Designing a minibinder for a Nonomuraea anti-sigma factor antagonist

How can a small protein cover a greasy surface while satisfying the polar groups around it? This site on an anti-sigma factor antagonist from Nonomuraea is mostly helical, with valine, methionine and leucine side chains lying near asparagines, a lysine and an arginine.

Target sequence: MLSPHRSAPEKGERMQEASMEMRTDEVLQVTLRGEIDFTNSTEINKRIKEAVTEYRPAAVRVDLSAVTFIDSTGVGVLVNAMRMANAARSEFRVVGPNRRISDQLRTMGLLAAFGLA

Starting binder: MTITIDELISLVLKEAQKLIDKGVDPKDLKPQSAYFKNDDDNTYTLFLGFSLKGDDDFFVAYGSAEVNLSEEEIEDYFKRFEEKADEWLAKQ

In silico complex, binder last:
């Protein structure tokens, strides 16, 4: 059994709502899509945790530009990603929420924490 | 936005109730809290919520608010949340 390259594309390509890419040696991009809720949030959280642990990025960037709906459990994925990044001394940022999701995050007091202020 | 600690706790319990209604066993919920300092304006963001036992510290229901409180006041809020969350869980 070989221990070849472990690639984020294999994991990311198997889930429509989330993919992970090390854009450089320093930035892990997490792209979320569609509706993020209880039905998929546990798996998304697991994938992010695995990627942060494996790649130890200098920064984690979560892109919400293709997200159409997110509930409180889905926002919990973002909070947990931030907590994991902070514990690893990695930068954390959310980018691209649509207006409704941005207003939702504002109401929850998360804009500053997510780098959107 | 101003929210009282009791209002934030009520929101969190409402989110947890939604999960219980969807079939999550209340015995699998564990109260959890955290805060982060917002460097730009000396405020903190509080998180009050629940995680699932067996899935480590993943938040599955929570509420959050940006507050202008001291860390000591924040710790008092966490203690109040834990007490109310434990009491609420015992009734489920």
């Amino acid at each position: 059994m070989l221990s070849p390259h472990r690639s984020a594309p294999e994991k990311g390509e198997r889930m429509q709502e989330a993919s992970m890419e090390m854009r450089t040696d320093e930035v892990l991009q997490v792209t979320l899509r569609g509706e993020i809720d209880f039905t998929n949030s546990t798996e998304i959280n697991k994938r992010i945790k695995e990627a942060v642990t494996e790649y130890r990025p200098a920064a984690v960037r979560v892109d919400l530009s293709a997200v159409t709906f997110i509930d409180s459990t889905g926002v919990g994925v973002l909070v947990n990603a931030m907590r994991m990044a902070n514990a690893a001394r990695s930068e954390f940022r959310v980018v691209g929420p649509n207006r409704r999701i941005s207003d939702q995050l504002r109401t929850m007091g998360l804009l500053a924490a997510f780098g959107l202020a | 936005m101003t929210i009282t600690i009791d209002e934030l706790i009520s929101l969190v319990l409402k989110e947890a109730q939604k999960l219980i209604d969807k079939g999550v066993d209340p015995k699998d919920l564990k109260p959890q809290s955290a805060y982060f300092k917002n460097d730009d304006d000396n405020t903190y963001t509080l998180f009050l919520g629940f995680s699932l036992k067996g899935d480590d510290d993943f938040f599955v229901a929570y509420g959050s608010a940006e507050v202008n409180l001291s860390e000591e006041e924040i710790e008092d809020y966490f203690k109040r949340f834990e007490e109310k969350a434990d009491e609420w869980l015992a009734k489920q």

All structures and outcomes here are computed, and no experiment backs the statements about binding. Each round mutates the reference, the best design so far. Residues belong to the binder unless marked as the target's.

Round 1. N38 grazes target A112 and A113, while loop residue F58 lies against target S41, T42, N45, V77 and N80. What does N38F/F58H do?

Prediction: The variant scores below the starting design. No reliable pose emerges, so neither mutation can be singled out.

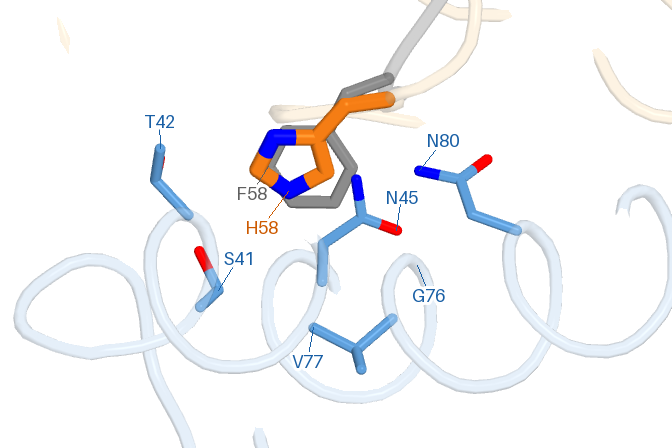
F58H near target T42, N45 and N80, with the old side chain gray, the new one orange and target residues blue. Each close-up shows one of several predicted models, with close polar atoms joined by dashes; the discussion ignores those that don't recur across predictions.

Round 2. On the first two strands, F36 touches target M82 and N86, and F47 touches target V79, M82 and L110. How does trimming both rings with F36V/F47I fare?

Prediction: Modelled binding is much stronger, and this becomes the reference. V36 keeps target M82, and I47 keeps target V79. N38 and T45 gain contacts with target A113, and F58 with target K49, although contacts with target S72 and F38 lapse. Smaller side chains may let the sheet settle better.

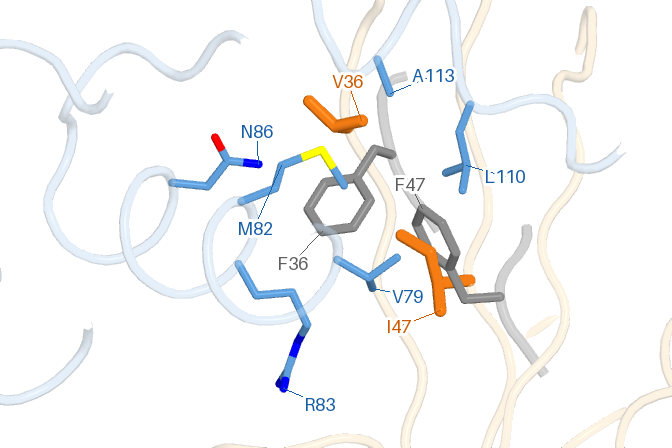
F36V/F47I beside target V79, M82 and L110.

Round 3. Helix residue E15 skims target S72, while N38 rests on target A112 and hydrogen-bonds to the target's A113 backbone. What follows from E15L/N38Y?

Prediction: It scores far below the reference, with no dependable pose. Losing the asparagine's hydrogen bond is one possible cause.

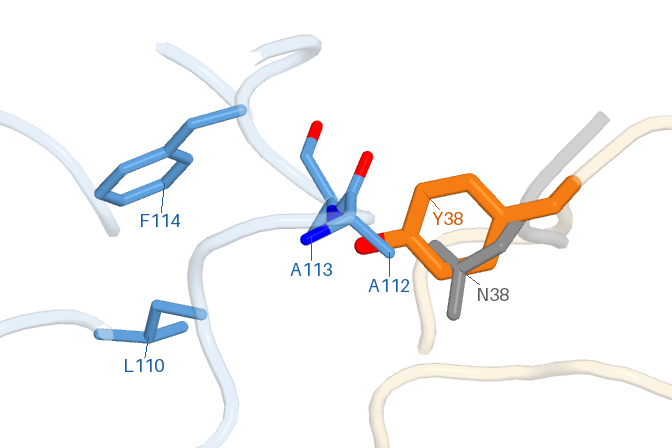
N38Y near target A112 and A113.

Round 4. M1 has no lasting target contact, while F59, on the third strand, leans on target R83 and bonds through its backbone to target N80. What about M1K/F59Y?

Prediction: Computed binding is much weaker. Y59 still meets target R83 but lacks the backbone bond, and K1 stays unengaged. These contacts do not establish which mutation is responsible.

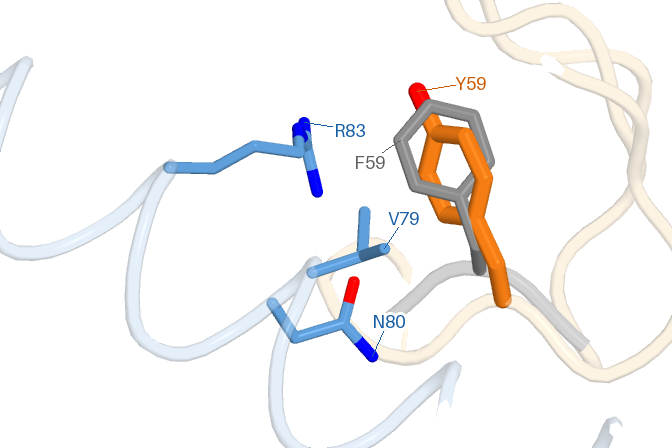
F59Y with target V79, N80 and R83.

Round 5. Q32, on the first strand, only brushes target R83. How does Q32Y compare?

Prediction: It falls far below the reference, even though Y32 packs against target R83 and hydrogen-bonds to it, and E15 regains its bond to target S72. N38 and T45 lose contacts with target A113, and D57 loses its backbone bond to target R83, which may outweigh the gains.

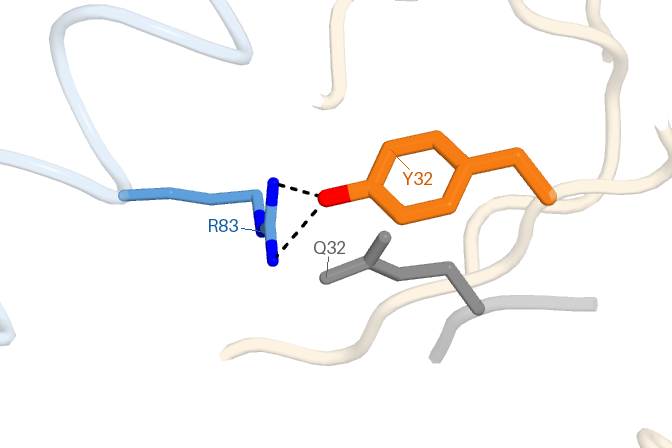
Q32Y beside target R83.

Round 6. F58 now contacts target N45, K49, N80 and M84, and F59 engages target N80 and R83. What happens with F58M/F59E?

Prediction: Expected binding is much weaker, and the pose is uncertain. Removing both rings may cost too much packing.

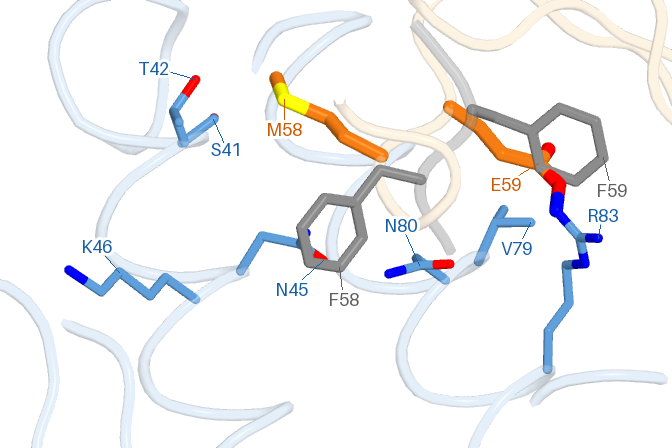
F58M/F59E near target N45, N80 and R83.

Round 7. I74 sits in the second helix without a steady target contact. Does I74V matter?

Prediction: The variant scores below the reference. V74 makes no steady contact either, so the interface offers no explanation.

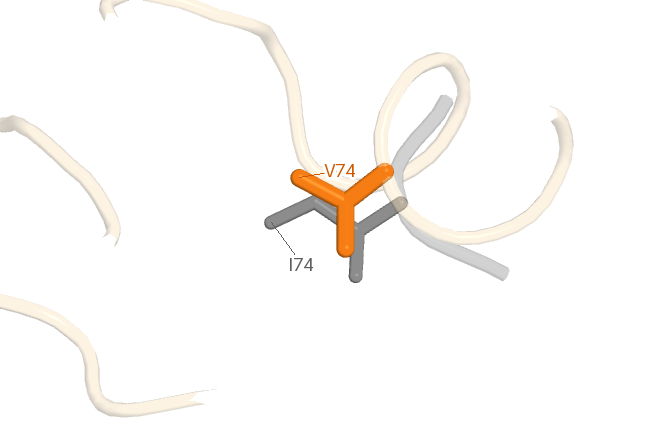
I74V, with no target residue near enough to draw.

Round 8. F58 lies against target N45, K49, N80 and M84, while A65 on the third strand grazes target M108 and G109. How does enlarging both with F58W/A65I turn out?

Prediction: Modelled binding weakens greatly. W58 occupies a different patch, including target T42, T73 and V77. I65 finds no stable partner, and N38 loses its bond to target A113. The added bulk may disturb the binder's seating.

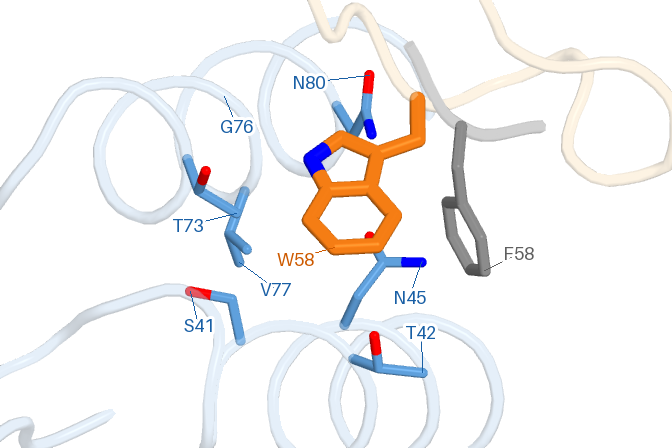
F58W among target T42, T73, V77 and N80.

Round 9. Q32 lightly touches target R83, while S64 on the third strand bonds to the target's M108 backbone and contacts target L110. What does Q32N/S64H bring?

Prediction: It scores far below the reference and yields no trustworthy pose. Histidine may not fit where serine bonds, though its effect is not isolated.

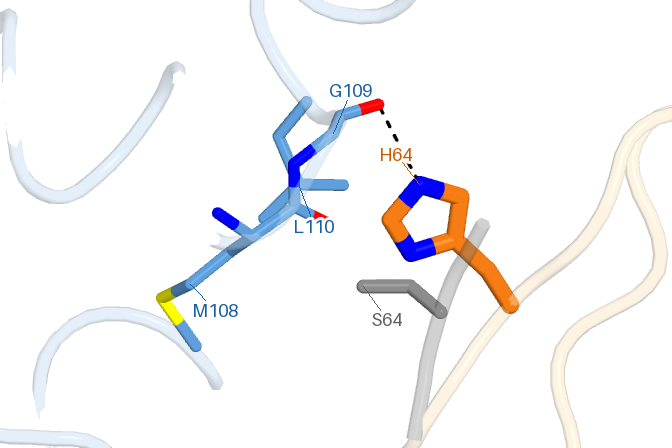
S64H beside target M108, G109 and L110.

Round 10. A34, on the first strand, scarcely reaches target R83. What is the effect of A34D?

Prediction: Computed binding is stronger, and A34D is carried forward. D34 packs against target R83 and forms a salt bridge with it. This pairing of opposite charges likely explains the gain.

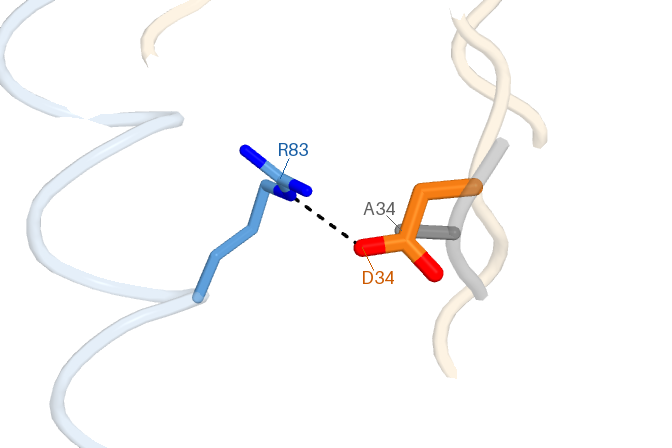
A34D next to target R83.

Round 11. Loop residue D40 brushes target A117, and F59 contacts target V79, N80 and R83. Where does D40E/F59Y land?

Prediction: It scores about level with the reference and is not kept. Y59 preserves the phenylalanine's contacts, E40 has no steady partner, and D57 gains a salt bridge to target K49. Tyrosine thus seems tolerable here, so the drop in round 4 may reflect M1K or the different background.

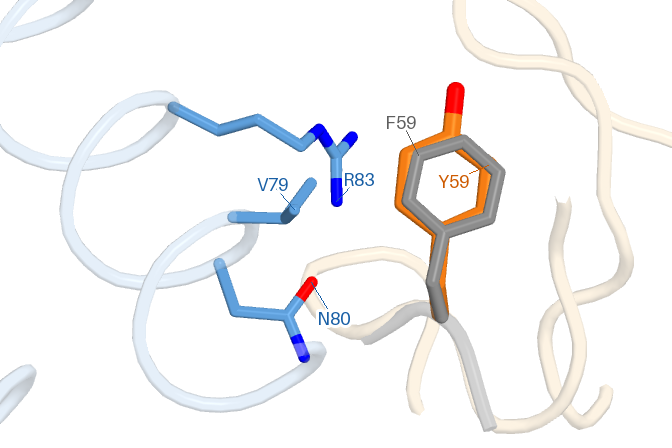
F59Y alongside target V79, N80 and R83.

Round 12. E15 now hydrogen-bonds to target S72, and A65 skims target M108 and G109. What comes of E15L/A65V?

Prediction: Expected binding is much weaker. Leucine cannot make that side-chain bond, and V65 adds no packing. T45 also loses target A113, and F59 loses target V79. Both variants containing E15L fare badly, suggesting a role for the glutamate without isolating it.

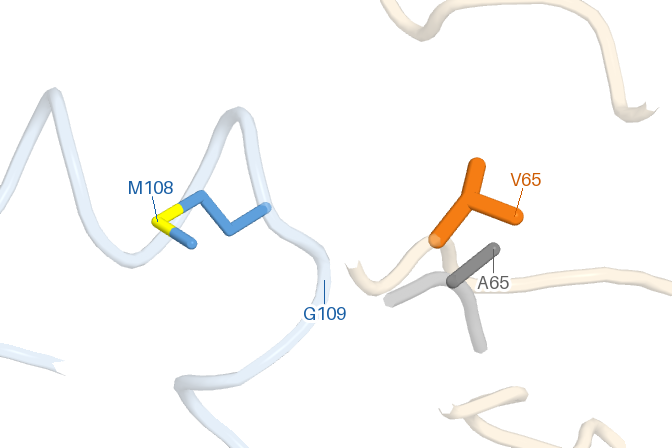
A65V near target M108 and G109.

Round 13. F59 holds target V79, N80 and R83, while its neighbor V60 just reaches target T73. What if F59L/V60F moves the ring one position along?

Prediction: The variant scores above the reference and replaces it. The pose shifts, with F60 lying on target S72 and T73 and L59 only grazing target T42 and T73. F58 takes over the former contacts of F59, while D56 replaces D57 in bonding to target R83. L19 gains target T73, though T45 loses target A113. The segment apparently slides by one residue, giving both rings a surface to cover.

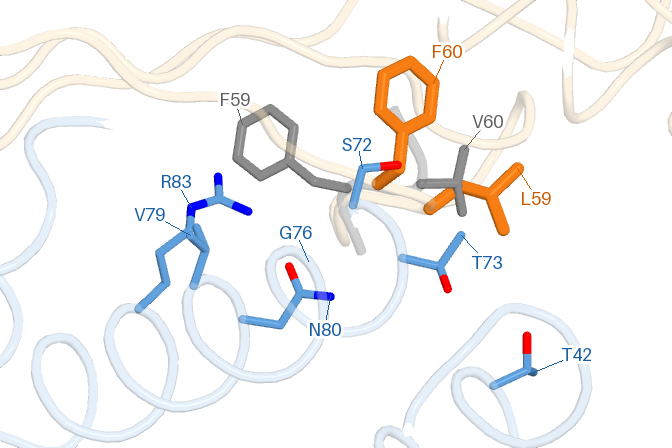
F59L/V60F with target S72, T73, V79 and R83.

Round 14. F58 now packs against target V79 and R83 and bonds through its backbone to target N80, while L59 hardly touches the target. How does F58W/L59F do?

Prediction: Modelled binding is far weaker. W58 meets target N45 and N80, and F59 takes target R83. D56 and D57 lose hydrogen bonds, and V24 loses target F38. The pair may undo the shifted arrangement.

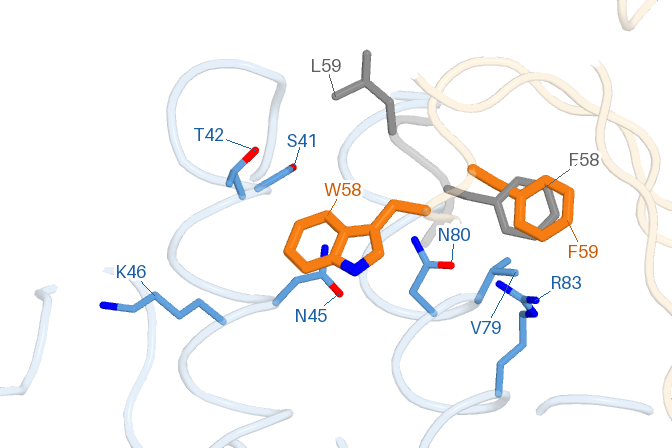
F58W/L59F near target N45, N80 and R83.

Round 15. On the third strand, Y62 rests against target M108, which G63 only brushes. What does Y62V/G63A change?

Prediction: Computed binding is stronger, and both mutations join the reference. V62 merely grazes target S72, while A63 packs against target M108 and L110. The new methyl group plausibly suits this nonpolar patch, although removing the tyrosine may also help.

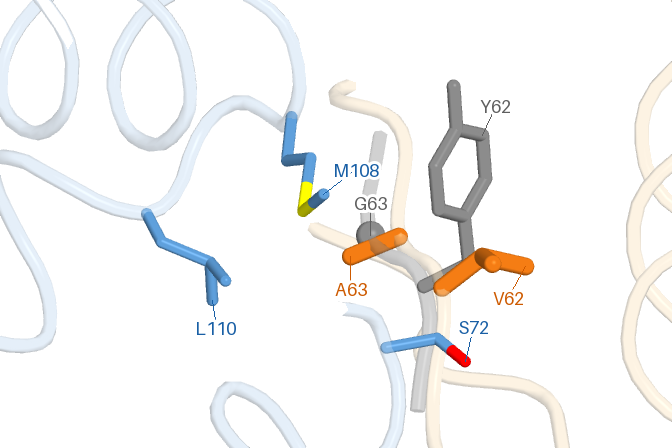
Y62V/G63A beside target S72, M108 and L110.

Round 16. D57 hydrogen-bonds to target N45, pairs with target K49 and touches target N80, while F58 covers target V79 and R83. How does D57Q/F58M compare?

Prediction: Expected binding is essentially unchanged, and the reference stays. Q57 retains only its contact with target N80, M58 keeps only the backbone bond to that residue, and L19 loses target T73. The contacts do not explain why these losses cost so little.

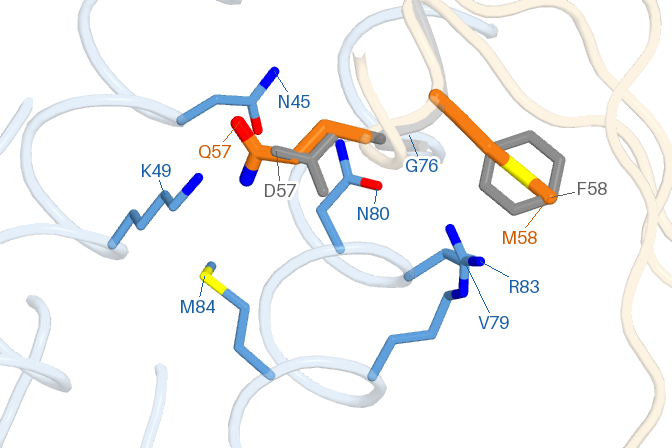
D57Q/F58M among target N45, K49, N80 and R83.

Round 17. The backbone of loop residue D56 bonds to target R83, and A63 sits against target M108 and L110. What results from D56E/A63I?

Prediction: It scores below the reference. E56 keeps the bond and I63 adds target V75, but T45 loses its hydrogen bond to target G109 and its packing on target G109 and L110. Isoleucine may wedge the neighboring strand away.

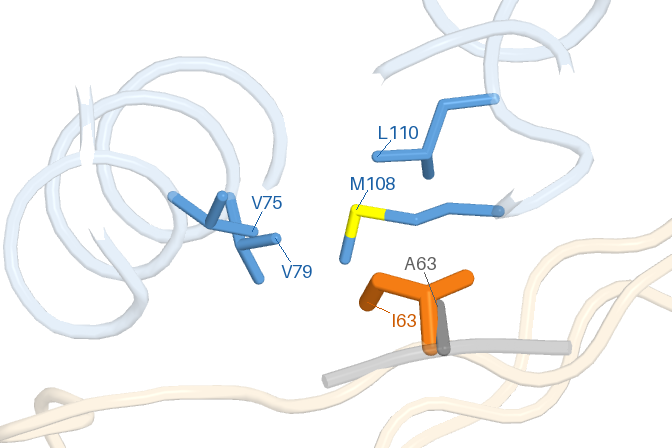
A63I with target V75, M108 and L110.

The best design is the round 15 variant, carrying A34D/F36V/F47I/F59L/V60F/Y62V/G63A. It scores far above the start and has a confidently predicted interface.

Final binder: MTITIDELISLVLKEAQKLIDKGVDPKDLKPQSDYVKNDDDNTYTLILGFSLKGDDDFLFAVASAEVNLSEEEIEDYFKRFEEKADEWLAKQ

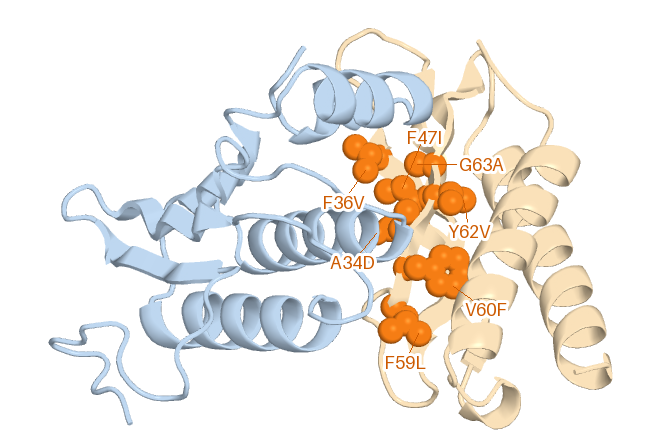
The final complex, with the target pale blue, the binder pale orange and side chains that differ from the start as orange spheres.

The predictions favor modest nonpolar side chains on the binder's sheet: V36 against target M82 and A113, I47 against target V79, and A63 against target M108 and L110. They also favor F60 over target S72 and T73. Each arrives in a pair of mutations, so individual credit is uncertain. The one isolated gain is an acid at position 34, facing target R83. F58 covers target V79 and R83, although methionine is tolerated there alongside D57Q.

Around this core, L19, K22 and V24 cover target F38, and E15 bonds to target S72. T45 bonds to the target's G109 backbone, while A61 and S64 pair backbone to backbone with target S72 and M108. The predictions disfavor tyrosine at 32, and combinations containing tryptophan at 58, aromatics at 38, leucine at 15 or bulkier residues at 63 to 65 than the final design carries. An added contact seems a poor trade when it displaces the hydrogen bonds that seat the binder.